A nanobody against a polymerase beta nucleotidyltransferase domain

The surface this nanobody covers combines a largely hydrophobic stretch of helix, strands bearing acidic side chains, and a polar loop that leads into another helical segment. It belongs to a polymerase beta nucleotidyltransferase domain-containing protein from Gammaproteobacteria, and the sequence used may be just one domain of that protein. The structures here are models and the outcomes are computed from them, so every effect on binding is a prediction.

Target sequence: MDIEEAATIVAKWAEQKKEISKVQFFGSRVKGTHTSESDLDVAIELVSNLDESGGLSIWMRSSDLWTEELNALLPCDVQAEWDDGENTDIINSGLLEARMLVYEKI

Starting nanobody: EVQLVESGGGLVQTGDSLRLSCAASGSLEGVRIMAWFRQAPGKQRELVARVNSLGKPTYADFAKVRFTISRDTAKQTVYLQMSSLRPEDTAVYYCAVVKRRGGYWGQGTQVTVSS

Predicted starting complex, target first:
């Protein structure tokens, strides 16, 4: 499955989640440095005004289920990460190198 | 694969201070956020404070003045200093950790503030 097919599947999945505001791919599969065994790195932004925690409670409650759902839909292992809008070296570095917009809530 | 052990809860009086501790162990690579939540009887679990990997804290409005979150990265321990405690602070306080790929909860520690 190529990255564009994965993006279509993930976008359709994300559209069903009222909590999700944006999804991007990053990492080796976007850079083209991946193997068939590489993870798919997925950054998820949440609608922060749905709760008082800025999305943290939503992430804590949902991330395992969401990862299971995505792994069931895709032939590769999904590594889903919450993009909380803060400057963290881990997720910001990956998105700065290469990213692909998959879904954004209108 | 993260284990969280809270301590420091107990019964105190209005106006007292209390310090909660949460020691994290296990697979701690990539810890992004350490946080405290609380859950009062009949209420949903709510954020108290969180601290990111750069040491930046964020507080719920009710906690901004009276509570301080801090993190000891070498010990992978997060603290909640609670001051001027009130009966409405009575709750089970839970430690939480967010890694790159998961979120983890502690077992909780009871804080009870009597009038």
């Amino acid at each position: 499955m190529d990255i564009e097919e994965a993006a279509t599947i993930v976008a359709k999945w994300a559209e069903q989640k009222k909590e999700i505001s944006k999804v991007q791919f990053f990492g080796s599969r976007v850079k083209g440095t991946h193997t068939s065994e590489s993870d798919l790195d997925v950054a998820i932004e949440l609608v922060s005004n749905l709760d008082e925690s800025g999305g943290l409670s939503i992430w804590m409650r949902s991330s395992d289920l969401w990862t299971e759902e995505l792994n069931a839909l895709l032939p590769c292992d999904v590594q889903a990460e919450w993009d909380d809008g803060e400057n963290t070296d881990i997720i910001n570095s990956g998105l700065l190198e290469a990213r692909m917009l998959v879904y954004e809530k209108i | 694969e993260v284990q969280l052990v809270e301590s420091g809860g107990g019964l105190v009086q209005t106006g007292d201070s209390l310090r909660l501790s949460c020691a994290a162990s296990g697979s701690l690579e990539g810890v992004r956020i350490m946080a405290w939540f609380r859950q009062a009887p009949g209420k949903q679990r709510e954020l108290v404070a969180r601290v990111n990997s750069l040491g930046k804290p964020t507080y719920a409005d009710f906690a901004k003045v009276r509570f301080t979150i801090s993190r000891d990265t070498a010990k992978q321990t997060v603290y909640l200093q609670m001051s001027s405690l009130r009966p409405e602070d009575t709750a089970v306080y839970y430690c939480a950790v967010v890694k790159r790929r998961g979120g983890y909860w502690g077992q909780g520690t009871q804080v009870t503030v009597s009038s």

Residues are numbered sequentially along each chain, not by an antibody scheme. Target residues are identified as such, and all others are the binder's. Each design is made from, and compared with, the best so far, which we call the incumbent.

At the outset, framework residues Phe37 and Trp105 lie against the target's helix, the former on Leu56 and Ser57 and the latter on Met60. CDR1 reaches target Trp82 and Asp84, CDR2 meets target Glu86, and CDR3 sets Arg100 and Arg101 against the strands.

1. Leu54 to Phe in CDR2, together with Ala96 to Gln in CDR3, underperforms the starting design in silico by a wide margin. Originally Leu54 only grazes target Asn87, and Ala96 target Met60. The mutant cannot be placed on the target with confidence, so there are no new contacts to interpret. Both side chains grow and may crowd the interface, but we cannot say which is responsible.

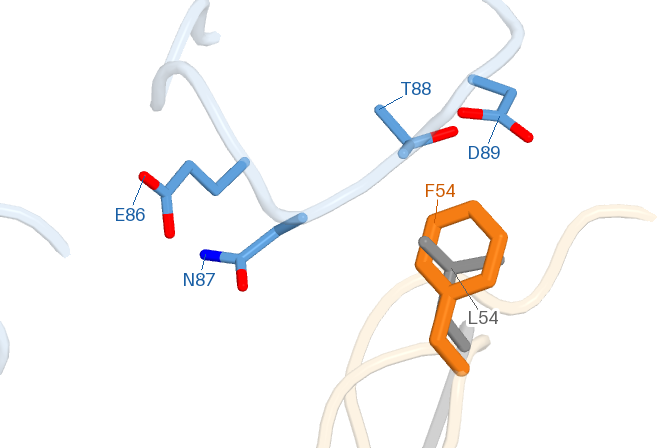
Leu54 to Phe near target Glu86, Asn87, Thr88 and Asp89, with the old side chain in gray, the new one in orange and target residues in blue. Dashes in these pictures mark polar contacts in a single prediction; some don't hold up in repeat predictions, and the text doesn't count them.

2. With Ala96 to Met alone, predicted binding is weaker. Alanine scarcely reaches target Met60, whereas methionine packs against both that residue and target Leu56. Added hydrophobic contact would ordinarily help, so the contacts do not explain the loss. There may be too little room for a long side chain.

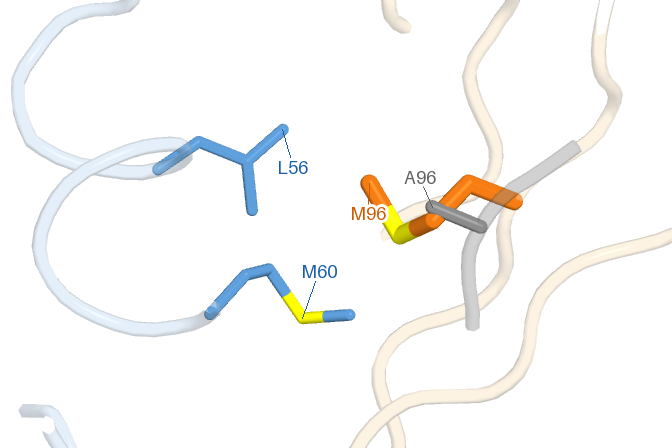
Ala96 to Met beside target Leu56 and Met60.

3. Ser53 to Tyr, in CDR2, leaves predicted binding about the same. The serine brushes target Thr88, while the tyrosine lies against target Asn87 and hydrogen-bonds to target Asp89. Meanwhile Arg101 exchanges its hydrogen bond to target Gln79 for salt bridges to target Asp41 and Glu81. The rearrangement brings no net advantage, and serine stays.

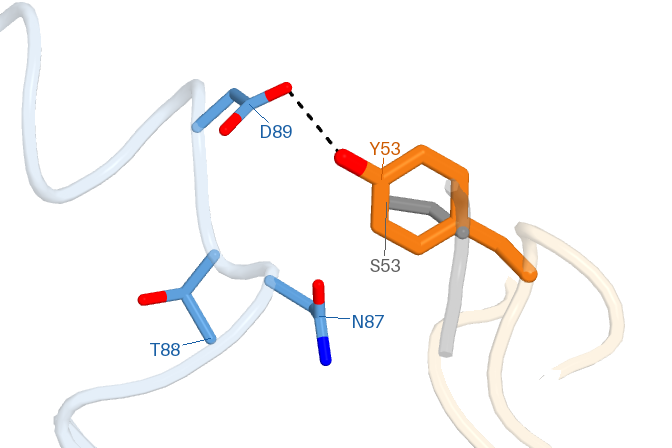
Ser53 to Tyr beside target Asn87, Thr88 and Asp89.

4. The design combining Ile33 to Phe in CDR1 with Arg100 to Ile in CDR3 underperforms in silico. Residue 33 keeps target Trp82 but moves from target Leu56 to Asp84. Arg100 had formed salt bridges to target Asp41 and Glu81 and packed on target Glu81 and Ile90; isoleucine retains only the packing on Glu81. Val98 picks up target Leu56, while Asn52 loses its hydrogen bond to target Glu86. The shorter reach at position 100 is a plausible cost, though it is not tested separately.

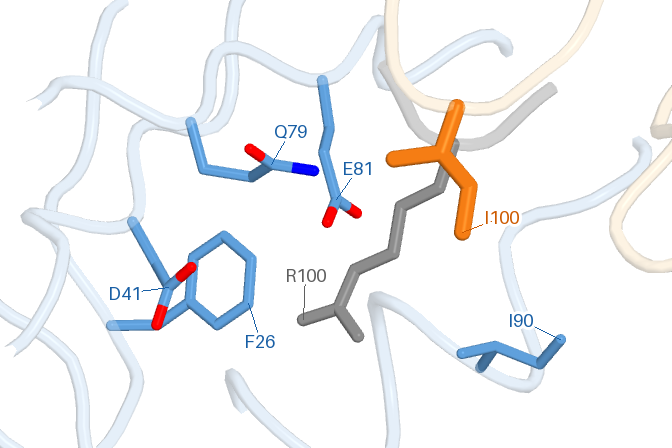
Arg100 to Ile among target Phe26, Asp41, Gln79, Glu81 and Ile90.

5. Arg32 to Tyr in CDR1 and Arg50 to Ile in CDR2 together give weaker predicted binding. Arg32 had hydrogen-bonded to the backbone of target Trp82 and paired with target Asp84, but tyrosine finds no stable partner. Ile50 preserves the packing on target Leu56 and gives up the salt bridge to target Glu86. New packing, by Val31 on target Ile90 and Ile33 on target Asn87, apparently fails to compensate.

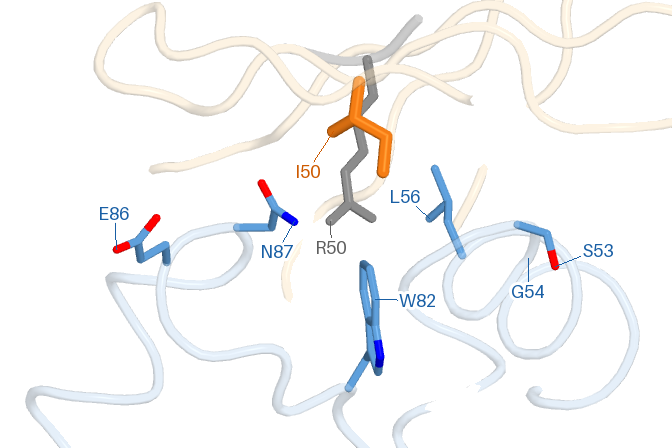
Arg50 to Ile near target Ser53, Leu56, Trp82 and Glu86.

6. Arg32 to Gln, combined with Arg100 to Tyr, far outperforms the incumbent in silico and replaces it. Residue 32 leaves target Trp82 and Asp84 to pack on target Thr88 and Ile90, and it hydrogen-bonds to the backbone of target Asp89, Ile90 and Ile91. A neutral amide suits such a stretch because it can both donate and accept hydrogen bonds. Tyr100 gives up the arginine's salt bridges but spreads its ring over target Glu81, Ile90 and Ile91. Nearby, Arg50 now pairs with target Asp84, and Asn52 switches from target Glu86 to Asn87. The mutations converge on the same target segment, and the credit cannot be divided between them.

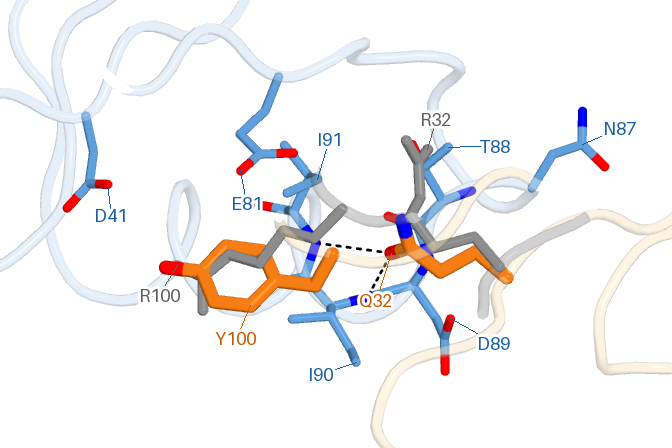
Arg32 to Gln and Arg100 to Tyr with target Asp41, Glu81, Thr88, Asp89, Ile90 and Ile91.

7. Predicted binding weakens with Arg101 to Ser. In the incumbent, this arginine forms salt bridges to target Asp39 and Asp41, packs on target Gln79 and makes a backbone hydrogen bond to target Glu81. Serine only skims the strand. The binder also shifts: Ser53 and Leu54 engage target Asp89, while Gln32 lets go of that residue's backbone and Phe37 leaves target Ser57. Serine is probably too short to hold this edge of the interface.

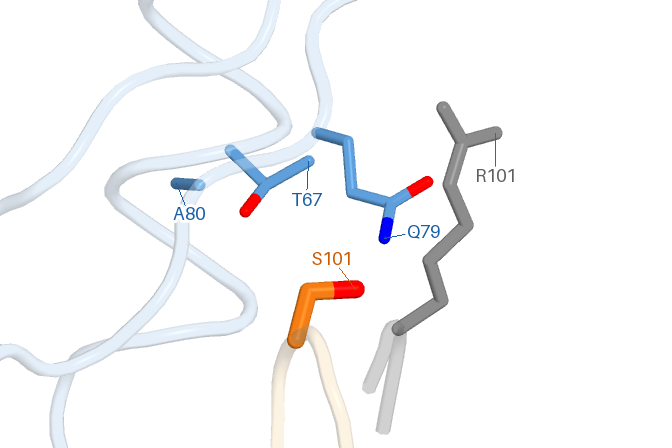
Arg101 to Ser near target Thr67, Gln79 and Ala80, with the old binder superimposed on the new pose.

8. Pairing Gln32 to Asn with Thr58 to Asn, in CDR2, yields a design that underperforms in silico. Asn32 still packs on target Thr88 and Ile90 but makes none of glutamine's backbone hydrogen bonds, as might be expected of an amide one methylene shorter. Residue 58 is marginal either way, grazing target Glu52 before and Asn87 after. Position 32 is the likelier cause, although the mutations are not separated and Arg101 also loses its salt bridge to target Asp41.

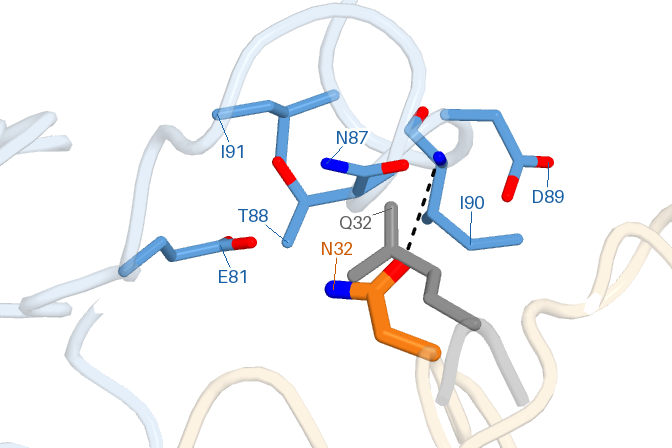
Gln32 to Asn beside target Thr88, Asp89, Ile90 and Ile91.

9. Gly103 to Ala, in CDR3, makes predicted binding stronger, and this design becomes the incumbent. Glycine hardly meets target Met60, but the added methyl group packs against it, and Ala96 now does too. A small side chain appears to fill a gap over the helix. It may also restrain the loop, since alanine allows fewer backbone conformations than glycine.

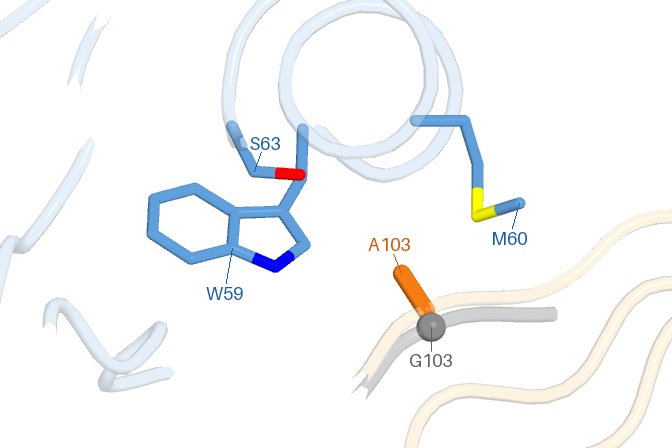
Gly103 to Ala beside target Trp59, Met60 and Ser63.

10. Ile33 to Phe, this time alone, performs on a par with the incumbent in silico. The ring keeps target Trp82 and trades target Asn87 for Leu56. Gln32 leaves target Asp89 and Ile90, hydrogen-bonding instead to target Asp84 and the backbone of Trp82. Glutamine thus seems to have an alternative arrangement that serves about as well. Isoleucine is retained.

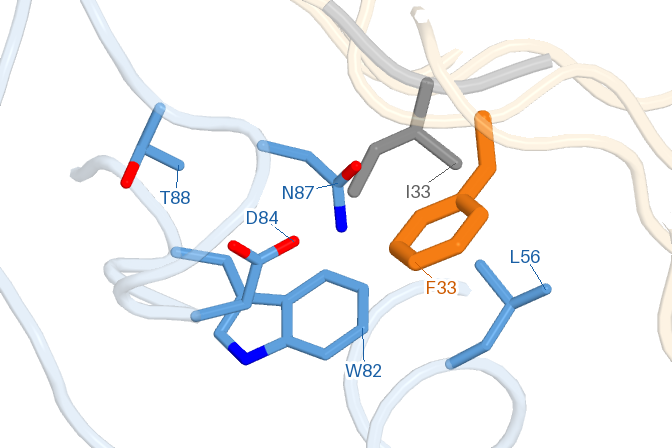
Ile33 to Phe among target Leu56, Trp82, Asp84 and Asn87.

11. When Ile33 to Leu is combined with Ser53 to Thr, predicted binding is weaker. Leucine, like phenylalanine, packs on target Leu56 and Trp82, and Gln32 again disengages from target Asp89 and Ile90, now without replacement hydrogen bonds. Ser53 hydrogen-bonds to target Asp89 in the incumbent, whereas threonine merely brushes target Asn87. Either loss of polar contact could account for the result.

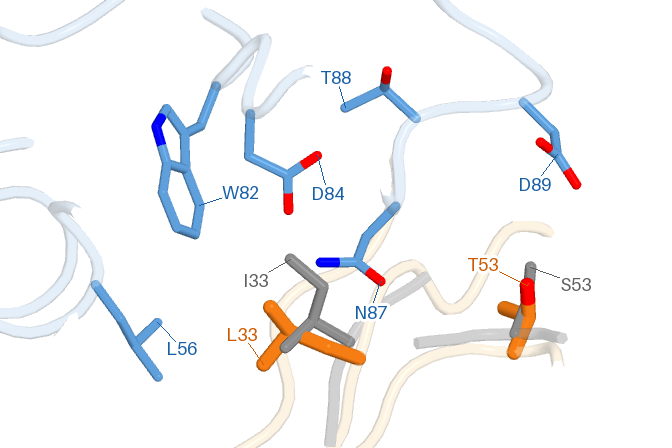
Ile33 to Leu and Ser53 to Thr with target Leu56, Trp82, Asn87 and Asp89.

12. Arg101 to Lys has no appreciable effect on predicted binding, and arginine stays. Lysine keeps the packing on target Gln79 and the backbone hydrogen bond to target Glu81, but not the salt bridges to target Asp39 and Asp41. Taken with the serine result, this suggests that length, and perhaps positive charge near an acidic patch, matters more than those particular ion pairs.

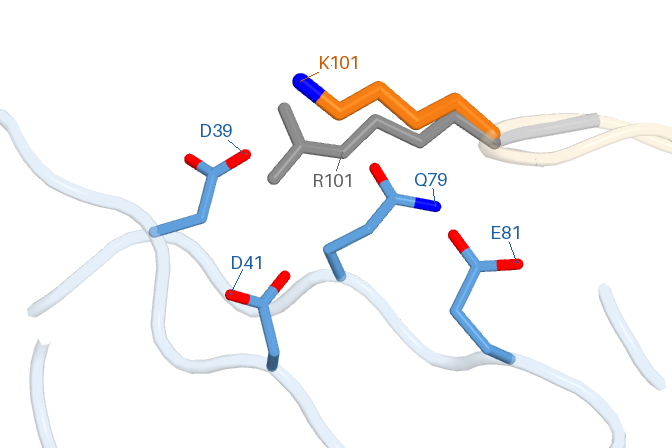
Arg101 to Lys near target Asp39, Asp41, Gln79 and Glu81.

13. The Gln32 to Lys design underperforms in silico. Lysine abandons the target segment from Thr88 to Ile91 and hydrogen-bonds to the backbone of target Trp82, as the original arginine did. Ile33 regains target Leu56, but Arg50 loses target Asp84 and Asn52 loses target Asn87. This single mutation shows that position 32 matters in its own right, probably because a charged amine cannot reproduce the amide's hydrogen bonding.

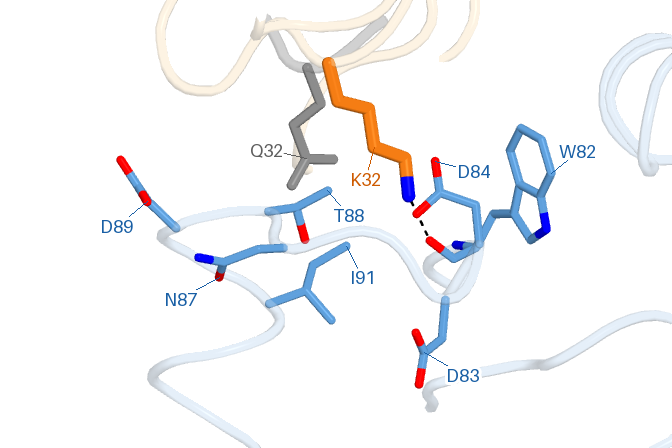
Gln32 to Lys near target Trp82, Asp84, Thr88, Asp89 and Ile91.

14. With Arg50 to Phe, predicted binding is essentially unchanged. Arginine offers a salt bridge to target Asp84, a hydrogen bond to the backbone of target Ser53 and packing on target Leu56. The ring instead packs on target Ser53, Leu56 and Asn87, and Ile33 also reaches target Leu56. Broader packing seems to offset the lost polar contacts. The incumbent keeps its arginine.

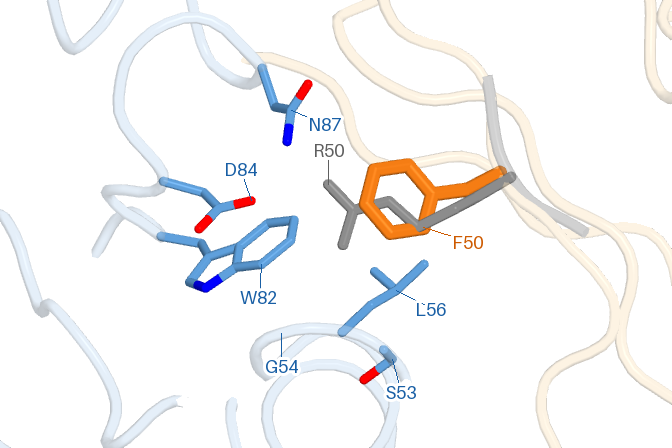
Arg50 to Phe among target Ser53, Leu56, Asp84 and Asn87.

15. Tyr100 to Phe matches the incumbent in silico without displacing it. Phenylalanine covers the same target Glu81, Ile90 and Ile91 and adds contact with target Phe26. The hydroxyl therefore looks dispensable, with the ring providing the useful surface.

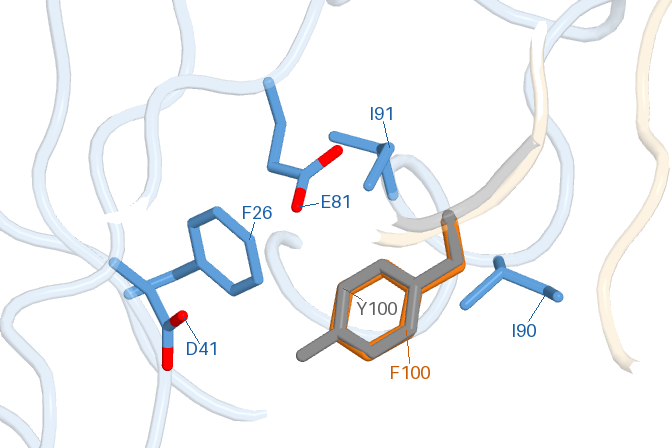
Tyr100 to Phe among target Phe26, Glu81, Ile90 and Ile91.

16. Lys56 to Arg in CDR2, along with Ala103 to Val, neither strengthens nor weakens predicted binding noticeably. Either basic residue forms a salt bridge to target Glu86, and valine packs on target Met60 as alanine does. The extra bulk finds no new partner, and neither mutation is carried forward.

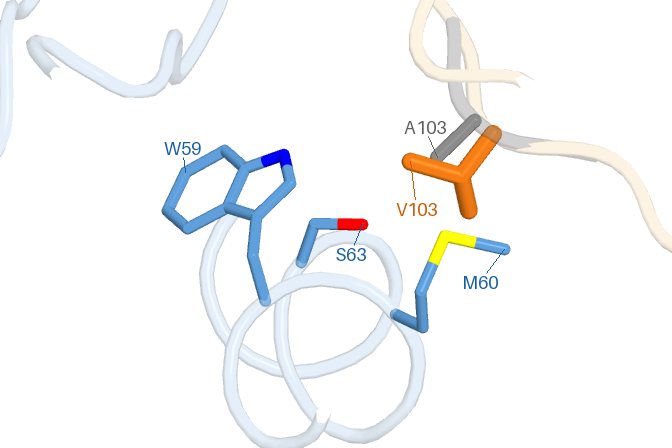
Ala103 to Val beside target Trp59, Met60 and Ser63.

17. For Ala103 to Ser, predicted binding is about level with the incumbent's. Serine preserves the packing on target Met60 and adds a hydrogen bond to target Trp59, which may only repay the cost of taking the hydroxyl out of water. Alanine stays.

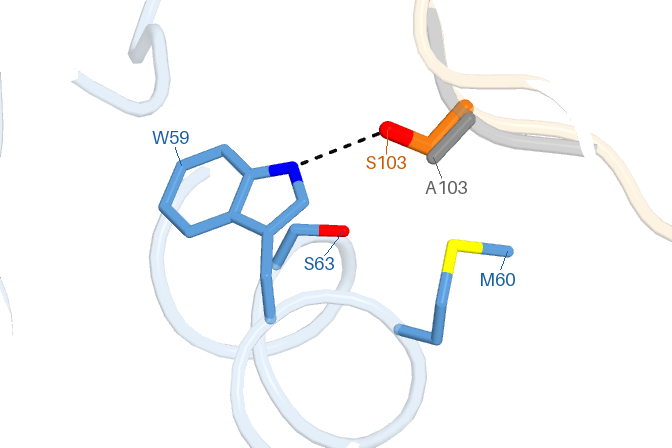
Ala103 to Ser beside target Trp59, Met60 and Ser63.

18. Ile33 to Val together with Arg101 to His underperforms in silico. Valine leaves target Trp82 and Asn87 for Leu56, and Gln32 once more withdraws from target Asp89 and Ile90, turning to the backbone of target Trp82. Histidine keeps the packing on target Gln79 and the backbone hydrogen bond to target Glu81, but replaces the salt bridges with hydrogen bonds to those same strand residues. The cost could lie in the smaller residue at 33, in histidine's largely neutral ring, or in both.

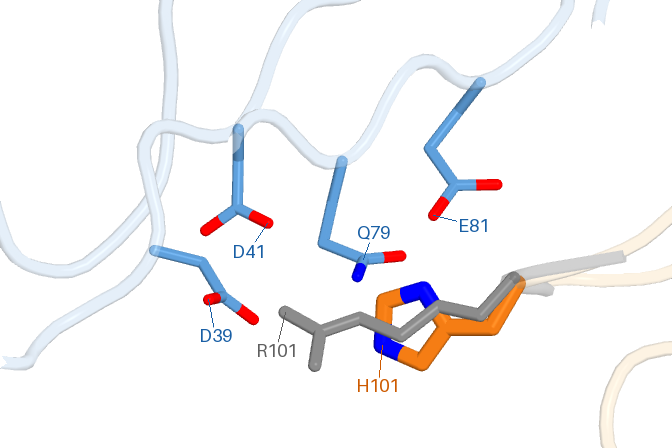
Arg101 to His near target Asp39, Asp41, Gln79 and Glu81.

The best overall is design 9, which carries Arg32 to Gln, Arg100 to Tyr and Gly103 to Ala. Its predicted binding is far stronger than the starting nanobody's, and its interface is modeled with confidence.

Final nanobody: EVQLVESGGGLVQTGDSLRLSCAASGSLEGVQIMAWFRQAPGKQRELVARVNSLGKPTYADFAKVRFTISRDTAKQTVYLQMSSLRPEDTAVYYCAVVKYRGAYWGQGTQVTVSS

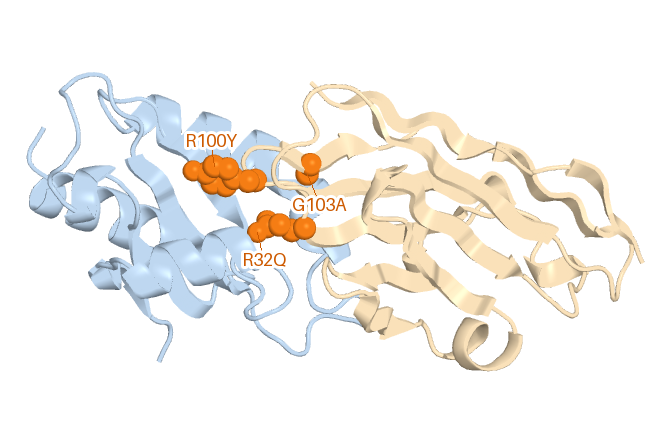
The whole final complex, with the target in pale blue, the binder in pale orange and the side chains that differ from the start as orange spheres.

Although this target is acidic, the predictions favor close packing and hydrogen bonding around its Thr88 to Ile91 segment over basic residues at positions 32 and 100. They favor glutamine at 32, reaching the target's backbone, and an aromatic ring at 100, either tyrosine or phenylalanine, over target Ile90 and Ile91. Position 101 does best with a long basic side chain along target Gln79, and position 33 with isoleucine or phenylalanine against target Trp82.

Over the helix, Phe37 and Trp105 supply framework packing, and target Met60 is best met by alanine at 96 and a small residue at 103, where alanine, serine and valine all appear acceptable. CDR2 is more accommodating, taking arginine or phenylalanine at 50 and either lysine or arginine at 56.

The clearest things to avoid are lysine at 32, serine at 101, methionine at 96 and glycine at 103. Asparagine or tyrosine at 32, leucine or valine at 33, glutamine at 96, isoleucine at 100 and histidine at 101 are also suspect, though each appears only alongside another mutation. Throughout, the predictions favor side chains that fit the available space, and an added contact alone is no assurance of improvement.